# Side-chain choices in a minibinder for an AraC effector-binding domain

The starting design is a 66-residue minibinder with three helices. Its first helix lies along a largely nonpolar surface of the target, while the loop after its second helix and the closing third helix add further contacts. The target is an AraC effector-binding domain-containing protein from the Terrabacteria group, and the sequence here may be just one domain of it.

Target sequence: MQKPEILLLDDIQLVGREYRTTLDNDQYFQDIPRFYNDFGANEHYLHIPNRAKPDLAYGVACHFADDESFSFLIGEEVSSVDPEPVEGLVPFVVPGGKYAMFKVGPLDEAQDVRRYIYGTWLPHSHYERREGPDFEVTDVCHNYFSSGVHVIIYIPLQ

Starting binder sequence: SSPFSRRQLARMAAGLGFPAFILFQGFLPEEEVEERRRRGLRPTKPWDDLTPEQQQEIIDTAKEFI

Modelled complex:
Amino acid sequence: MQKPEILLLDDIQLVGREYRTTLDNDQYFQDIPRFYNDFGANEHYLHIPNRAKPDLAYGVACHFADDESFSFLIGEEVSSVDPEPVEGLVPFVVPGGKYAMFKVGPLDEAQDVRRYIYGTWLPHSHYERREGPDFEVTDVCHNYFSSGVHVIIYIPLQ
Amino acid sequence: SSPFSRRQLARMAAGLGFPAFILFQGFLPEEEVEERRRRGLRPTKPWDDLTPEQQQEIIDTAKEFI
Repeated sequence: MQKPEILLLDDIQLVGREYRTTLDNDQYFQDIPRFYNDFGANEHYLHIPNRAKPDLAYGVACHFADDESFSFLIGEEVSSVDPEPVEGLVPFVVPGGKYAMFKVGPLDEAQDVRRYIYGTWLPHSHYERREGPDFEVTDVCHNYFSSGVHVIIYIPLQ
Repeated sequence: SSPFSRRQLARMAAGLGFPAFILFQGFLPEEEVEERRRRGLRPTKPWDDLTPEQQQEIIDTAKEFI
């Protein structure tokens, strides 16, 4: 696992599809790949107005509830939120601030990514996690079979 | 072991590192991937067009990132 870069981000305005899943019985392992499949195969991204960076897909874990349920929002950055609602799409703001950025890939060399970040890196980093969403970014137009970086993971820091 | 609550751990882990776009791309011929890219489309093979083995490979890969 490569060392993260520490950087300061501006707010990121997203529009995407909010999916619901649960921690119960680790259901989210099976659900989240299906969410990405739905979003891509059914072309929900084409209905996003004002797409600012159509090559970048965002995945955001959010809206955690006390009953172990949470949302996973899949979307794109927009230059502005169109006031005309689009069925099935909702706005979401990734708050600006300090983040640790982990470049993850290639897939055959990336194992236990979350265990490393939260079990090893963060405890030894002298940073504290800031309240807010963890998120990931993937360049869906890049040929990842010829490159070494497949997903970028952002962790909010204080 | 983890010092985080189950909710905190899952919030920190949920959804991150699922390279689903890459795996769905990997189940399409390279020419079709490039054609979709030229059209501004994602190279996503529909779930129901995947074999059970391909579906399981996607799930197993997601588990490796957790």

All structures here are computed, and every outcome is a judgment of the modelled interface, not a measurement. Each trial substitutes binder residues in the incumbent, the best design so far.

## Trial 1: Ile58 to Gly

Ile58, in the third helix, rests against target Pro33. What happens when glycine takes its place?

Prediction: The design is far less likely to bind, by the model. Gly58 makes no stable contact, and binder Pro19 loses target Leu107. Glycine probably both removes useful packing and loosens the helix.

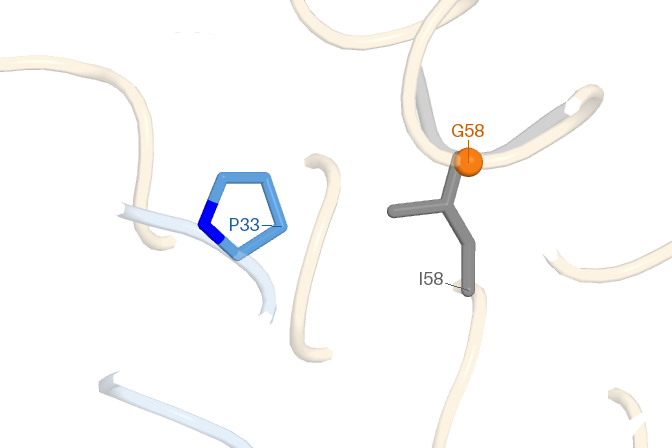
Ile58 to Gly beside target Pro33, with the old side chain in gray, the new residue in orange and the target in blue. Only one of the repeated predictions is pictured each time, with dashes for its possible hydrogen bonds; the discussion ignores those that don't recur across predictions.

## Trial 2: Phe18 to Val

Phe18, in the first helix, only grazes target Glu136. How does valine compare?

Prediction: This is a large predicted loss, and the binder can no longer be placed reliably. The ring's slight contact does not explain so large an effect.

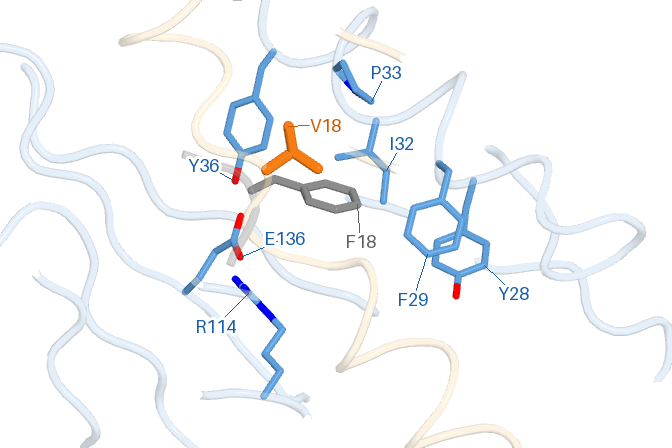
Phe18 to Val, with target residues including Tyr28, Phe29, Tyr36 and Glu136.

## Trial 3: Arg11 to Tyr and Ile22 to Val

In the first helix, Arg11 touches target Phe64 and forms a salt bridge with Glu131, but sits near the target's positive Arg129. Ile22 meets target Leu107 and His150. What do tyrosine at 11 and valine at 22 do?

Prediction: The pair is expected to help, and this design becomes the incumbent. Tyr11 lies against target Phe64, Arg129 and Asp134, and its backbone hydrogen-bonds to Arg114. Val22 touches target Leu107 and Tyr144. Replacing charge repulsion with ring packing may outweigh the lost salt bridge, though neither substitution can be credited alone.

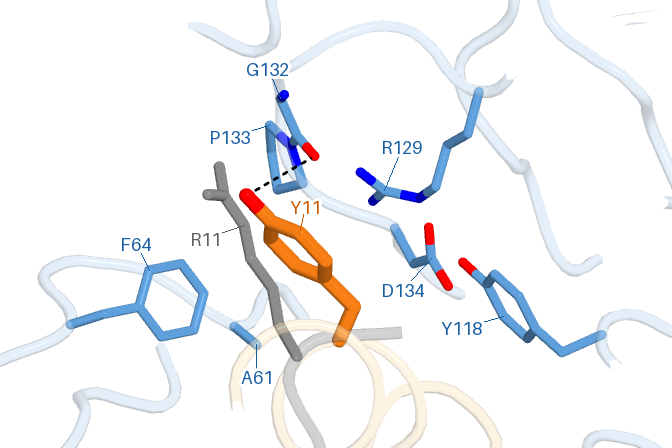
Arg11 to Tyr, with target residues including Phe64, Tyr118, Arg129 and Asp134.

## Trial 4: Gly15 to Lys and Trp47 to Gln

The backbone of Gly15, in the first helix, hydrogen-bonds to target Glu136. Loop residue Trp47 leans on target Arg34 and Asn37, with a backbone hydrogen bond to the latter. How do lysine and glutamine fare in their places?

Prediction: Binding becomes much less likely, by the model, and no trustworthy pose emerges. Lysine may crowd the interface, or glutamine may lack the surface that tryptophan supplies.

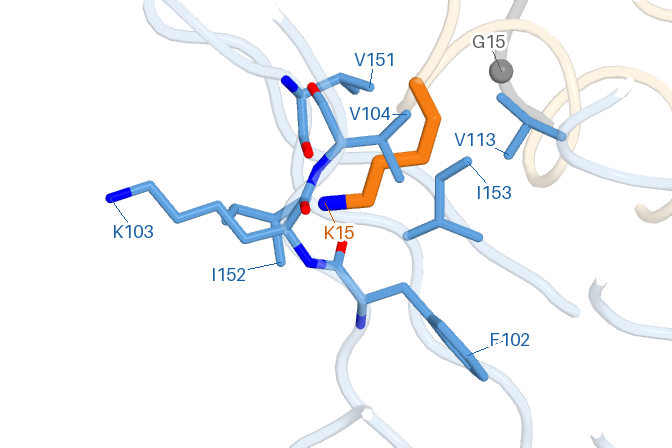
Gly15 to Lys, overlaid on the earlier pose, near target Val104, Val113, Val151 and Ile153.

## Trial 5: Phe24 to Val

Phe24, in the first helix, contacts target Tyr36 and Asn37. What follows from shrinking it to valine?

Prediction: A predicted gain follows, and Val24 joins the incumbent. It only brushes target Asn37. Elsewhere some contacts lapse, but binder Arg36 forms a salt bridge with target Glu43 and binder Trp47 reaches target Pro33. Less bulk may let the binder settle better against this target helix.

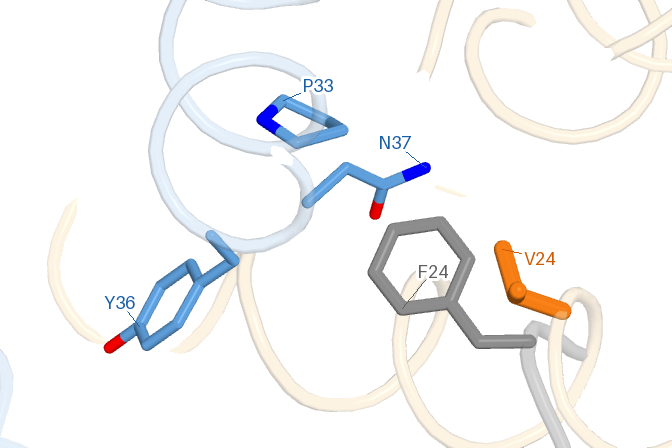
Phe24 to Val beside target Pro33, Tyr36 and Asn37.

## Trial 6: Gly26 to Lys

Gly26, late in the first helix, makes glancing contact with target Phe145. What does lysine do here?

Prediction: It is expected to hurt. Lys26 finds no lasting partner, and binder Phe4 and Gln8 lose target Arg115 and Tyr118, respectively. Other contacts appear too, so the cause is unclear.

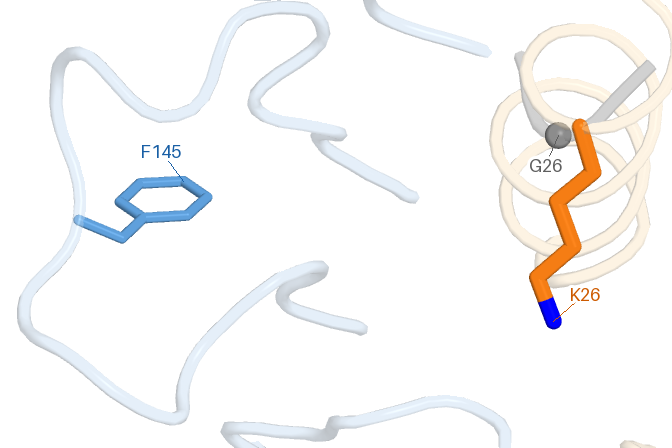
Gly26 to Lys near target Phe145.

## Trial 7: Arg42 to Phe

Loop residue Arg42 lies against target Phe39, Tyr45 and Val140, with a backbone hydrogen bond to Tyr45. It forms a salt bridge with target Glu76, close to the positive Arg51. How does an uncharged ring compare?

Prediction: The predicted loss is large, with no dependable placement of the binder. Phenylalanine offers nonpolar surface, but the site probably also favors arginine's reach and its pairing with target Glu76.

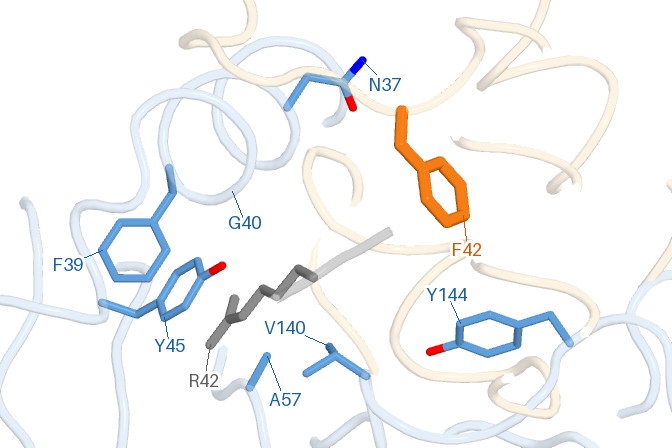
Arg42 to Phe, overlaid on the earlier pose, among target Phe39, Tyr45 and Val140.

## Trial 8: Phe18 to Ile and Gln25 to Asn

In the incumbent, Phe18 now nestles among target Gly105, Pro106, Leu107, Val149, His150 and Val151. Gln25, on the same helix, touches target Tyr144 and Phe145 and hydrogen-bonds to the Tyr144 backbone. What if they become isoleucine and asparagine?

Prediction: Together they are expected to hurt badly, and the pose becomes uncertain. Isoleucine may fit the pocket poorly and asparagine may fall short of the hydrogen bond, but their shares cannot be separated.

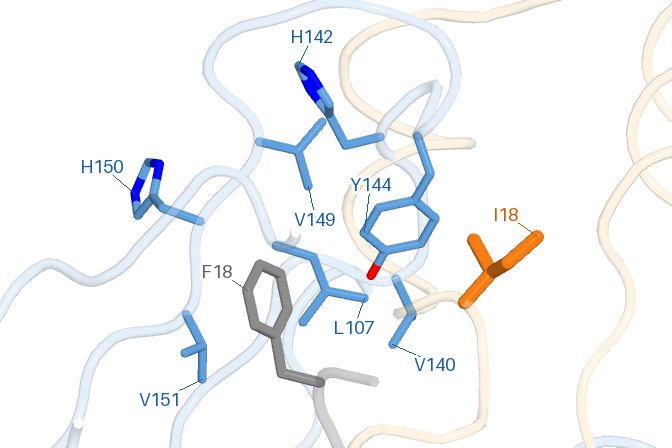
Phe18 to Ile, overlaid on the earlier pose, near target Leu107, Val149, His150 and Val151.

## Trial 9: Val22 to Ala

Val22 sits against target Leu107 and Tyr144. What comes of trimming this position again, to alanine?

Prediction: By the model, this variant is much less likely to bind. Ala22 scarcely reaches target Leu107 and Val149. A methyl group seems too small for this nonpolar patch, despite added contacts at binder Tyr11 and Ala14.

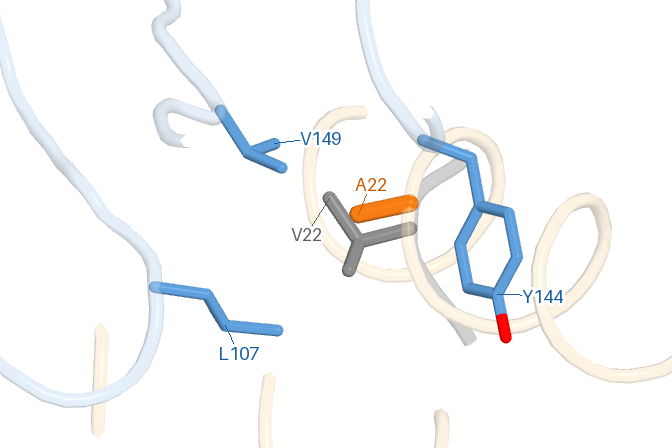
Val22 to Ala beside target Leu107, Tyr144 and Val149.

## Trial 10: Phe18 to Leu

Phe18 occupies the pocket between target Gly105 to Leu107 and Val149 to Val151. How does leucine, also hydrophobic, perform there?

Prediction: It brings a large predicted loss. Leu18 keeps target Leu107, His150 and Val151 but gives up Gly105, Pro106 and Val149. Alongside the valine and isoleucine variants, this suggests that the ring's size and shape matter beyond hydrophobicity.

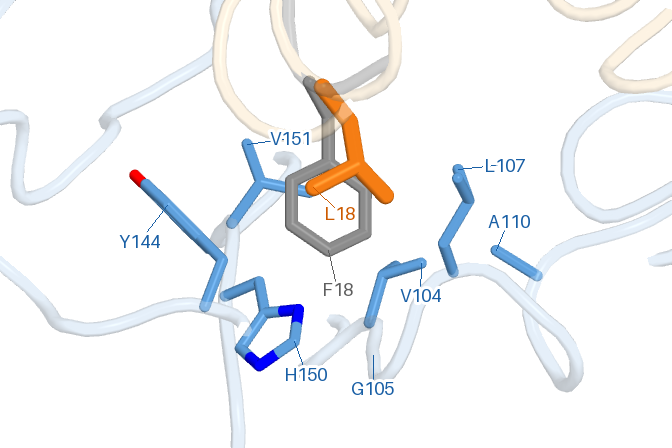
Phe18 to Leu, with target residues including Gly105, Leu107, His150 and Val151.

## Trial 11: Ala13 to Glu and Arg42 to Met

Ala13, in the first helix, touches target Phe70 and Phe72, while Arg42 combines nonpolar packing with its salt bridge to target Glu76. What happens with glutamate at 13 and methionine at 42?

Prediction: The design is far less likely to bind, by the model, which cannot settle on a pose. Glutamate may bury a charge against aromatic rings, and methionine cannot form the salt bridge. Either could be responsible.

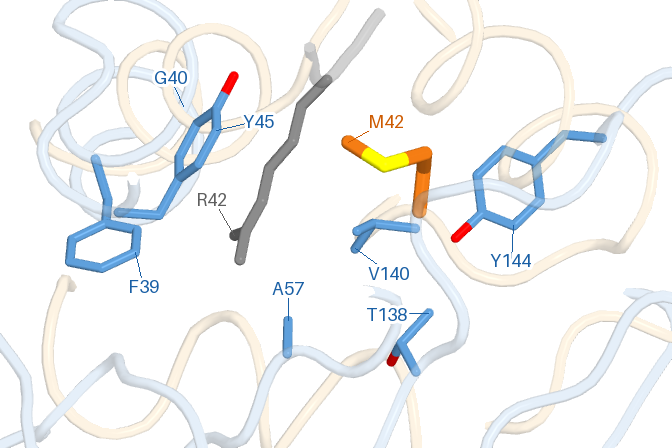
Arg42 to Met, overlaid on the earlier pose, near target Phe39, Tyr45 and Val140.

## Trial 12: Arg42 to Ile

Arg42 runs past target Phe39, Tyr45 and Val140 and pairs with Glu76. What does a branched isoleucine do on its own?

Prediction: It is expected to hurt severely, leaving the binder's position unresolved. As with phenylalanine, nonpolar bulk apparently cannot replace a long side chain with a charged tip.

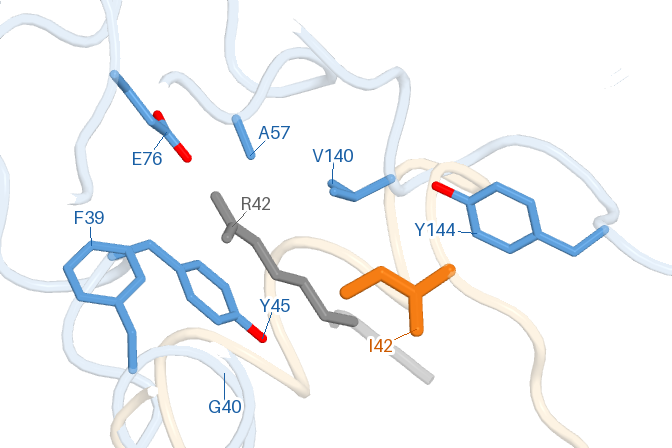
Arg42 to Ile, overlaid on the earlier pose, with target Phe39, Tyr45, Glu76 and Val140.

## Trial 13: Phe4 to Trp and Phe21 to Pro

Phe4, in the opening loop, contacts target Arg115, Tyr118 and Gly119. Phe21, in the first helix, fits among target Tyr36, Ala57, Thr138, Val140 and Tyr144. How do tryptophan and proline change things?

Prediction: The result is a large predicted loss. Trp4 retains target Tyr118 and Gly119, while Pro21 keeps only Tyr36. Proline is the likelier cause, since it sheds packing and can distort a helix, but it is not tested alone.

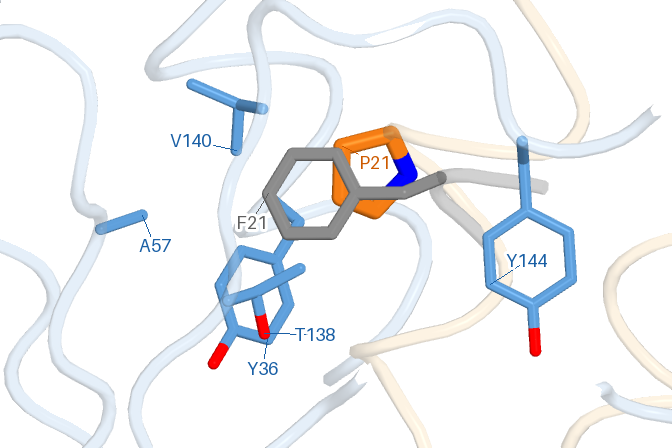
Phe21 to Pro among target Tyr36, Ala57, Thr138, Val140 and Tyr144.

## Trial 14: Gly15 to Leu and Arg37 to Met

Gly15 has its backbone hydrogen bond to target Glu136. Arg37, in the second helix, touches target Cys141 and hydrogen-bonds to its backbone. What do leucine at 15 and methionine at 37 bring?

Prediction: Binding is less likely, by the model. Leu15 reaches target Val113 and Ile153, and Met37 touches target Cys141, His142 and Asn143. Both old hydrogen bonds disappear, as does that between binder Gly17 and target Glu136. The added packing may not repay those losses.

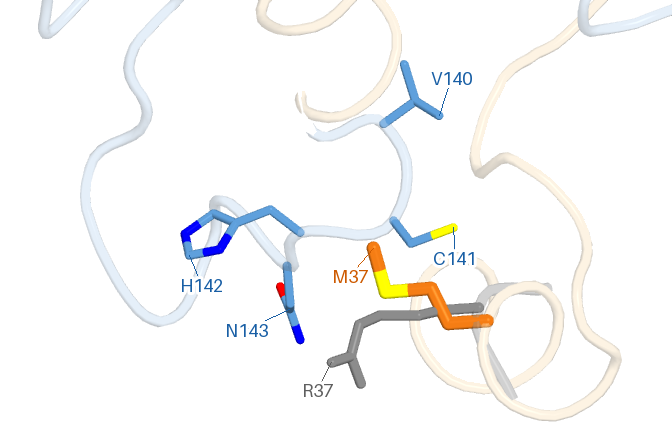
Arg37 to Met beside target Val140, Cys141, His142 and Asn143.

## Trial 15: Glu30 to Gly

Glu30, in the second helix, rests on target Phe145. What is the effect of glycine here?

Prediction: It is expected to hurt a great deal. Gly30 holds no consistent contact, binder Val22 loses target Tyr144, and binder Gln25 loses its hydrogen bond to that residue. A more flexible helix may unsettle this whole edge of the interface.

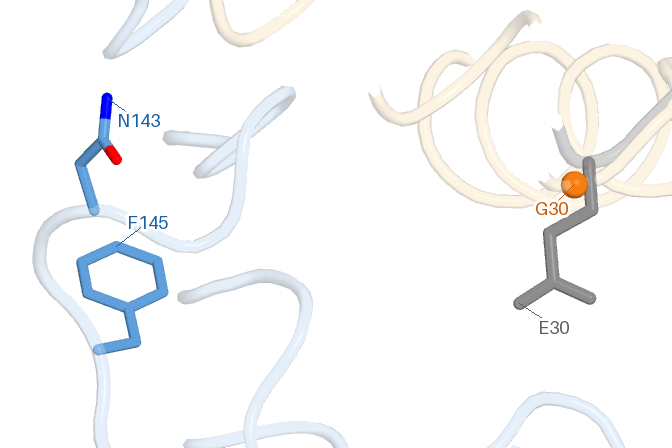
Glu30 to Gly near target Asn143 and Phe145.

## Trial 16: Ala62 to Leu

Ala62, in the third helix, just brushes target Phe29. How does the larger leucine fare?

Prediction: The design is more likely to bind, by the model, and becomes the incumbent. Leu62 meets target Pro33, probably filling space that alanine leaves open. Among mixed shifts elsewhere, binder Arg7 gains a salt bridge with target Asp66.

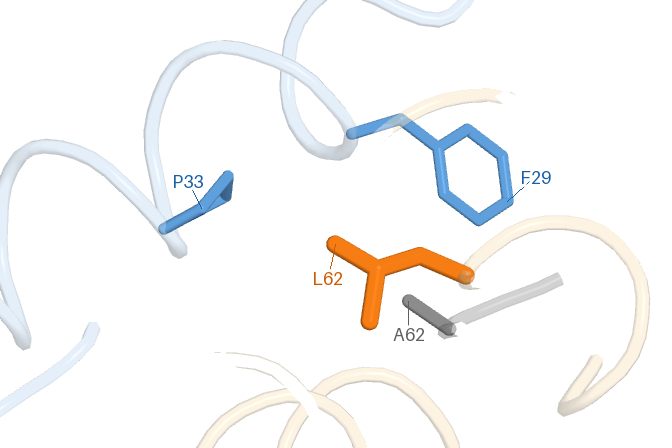
Ala62 to Leu beside target Phe29 and Pro33.

## Trial 17: Phe4 to Glu and Arg42 to Ile

Phe4 lies on target Arg115, Tyr118 and Gly119. Arg42 touches target Phe39, Gly40, Tyr45 and Val140 and pairs with Glu76. What happens when glutamate at 4 accompanies isoleucine at 42?

Prediction: The predicted loss is large, and no reliable pose is found. Ile42 alone is very damaging in trial 12 and could account for this, so the effect of Glu4 is unknown.

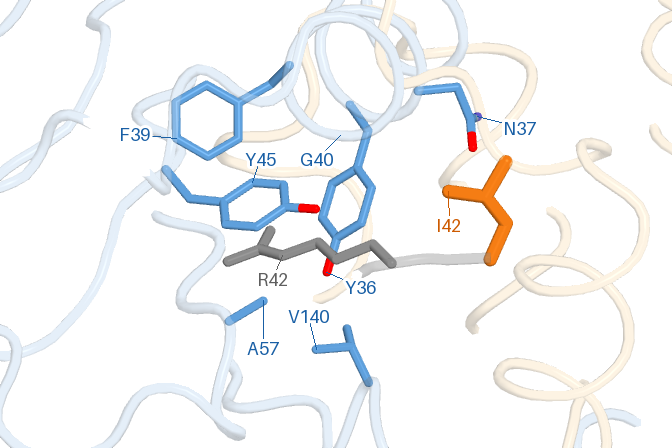
Arg42 to Ile, overlaid on the earlier pose, near target Phe39, Gly40, Tyr45 and Val140.

## The resulting design

The best design comes from trial 16 and carries Arg11 to Tyr, Ile22 to Val, Phe24 to Val and Ala62 to Leu. By the model, it is far more likely to bind than the start, and its interface is predicted with confidence.

Final binder sequence: SSPFSRRQLAYMAAGLGFPAFVLVQGFLPEEEVEERRRRGLRPTKPWDDLTPEQQQEIIDTLKEFI

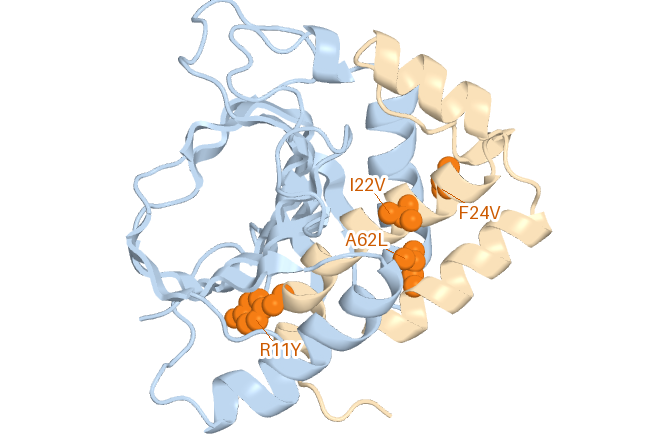
The whole final complex, with the target in pale blue, the binder in pale orange and the side chains that differ from the start as orange spheres.

## What this target wants from a binder

The predictions favor a first helix with carefully sized nonpolar side chains. Phe18 suits the pocket around target Leu107 and His150, and Phe21 appears to suit target Tyr36 and Val140, though it is changed only in a pair. Valine is preferred to alanine at binder position 22 and to phenylalanine at 24. Tyr11, beside target Phe64 and Arg129, is favored in combination with Val22.

Outside that helix, the predictions favor the long, positive Arg42 reaching target Glu76, and aliphatic side chains at binder positions 58 and 62, near target Pro33. They argue against nonpolar replacements for Arg42, smaller aliphatic residues at 18, and glycine at helical positions 30 and 58. Less directly, the paired trials also caution against proline at 21, a charge at 13 and bulk at 15.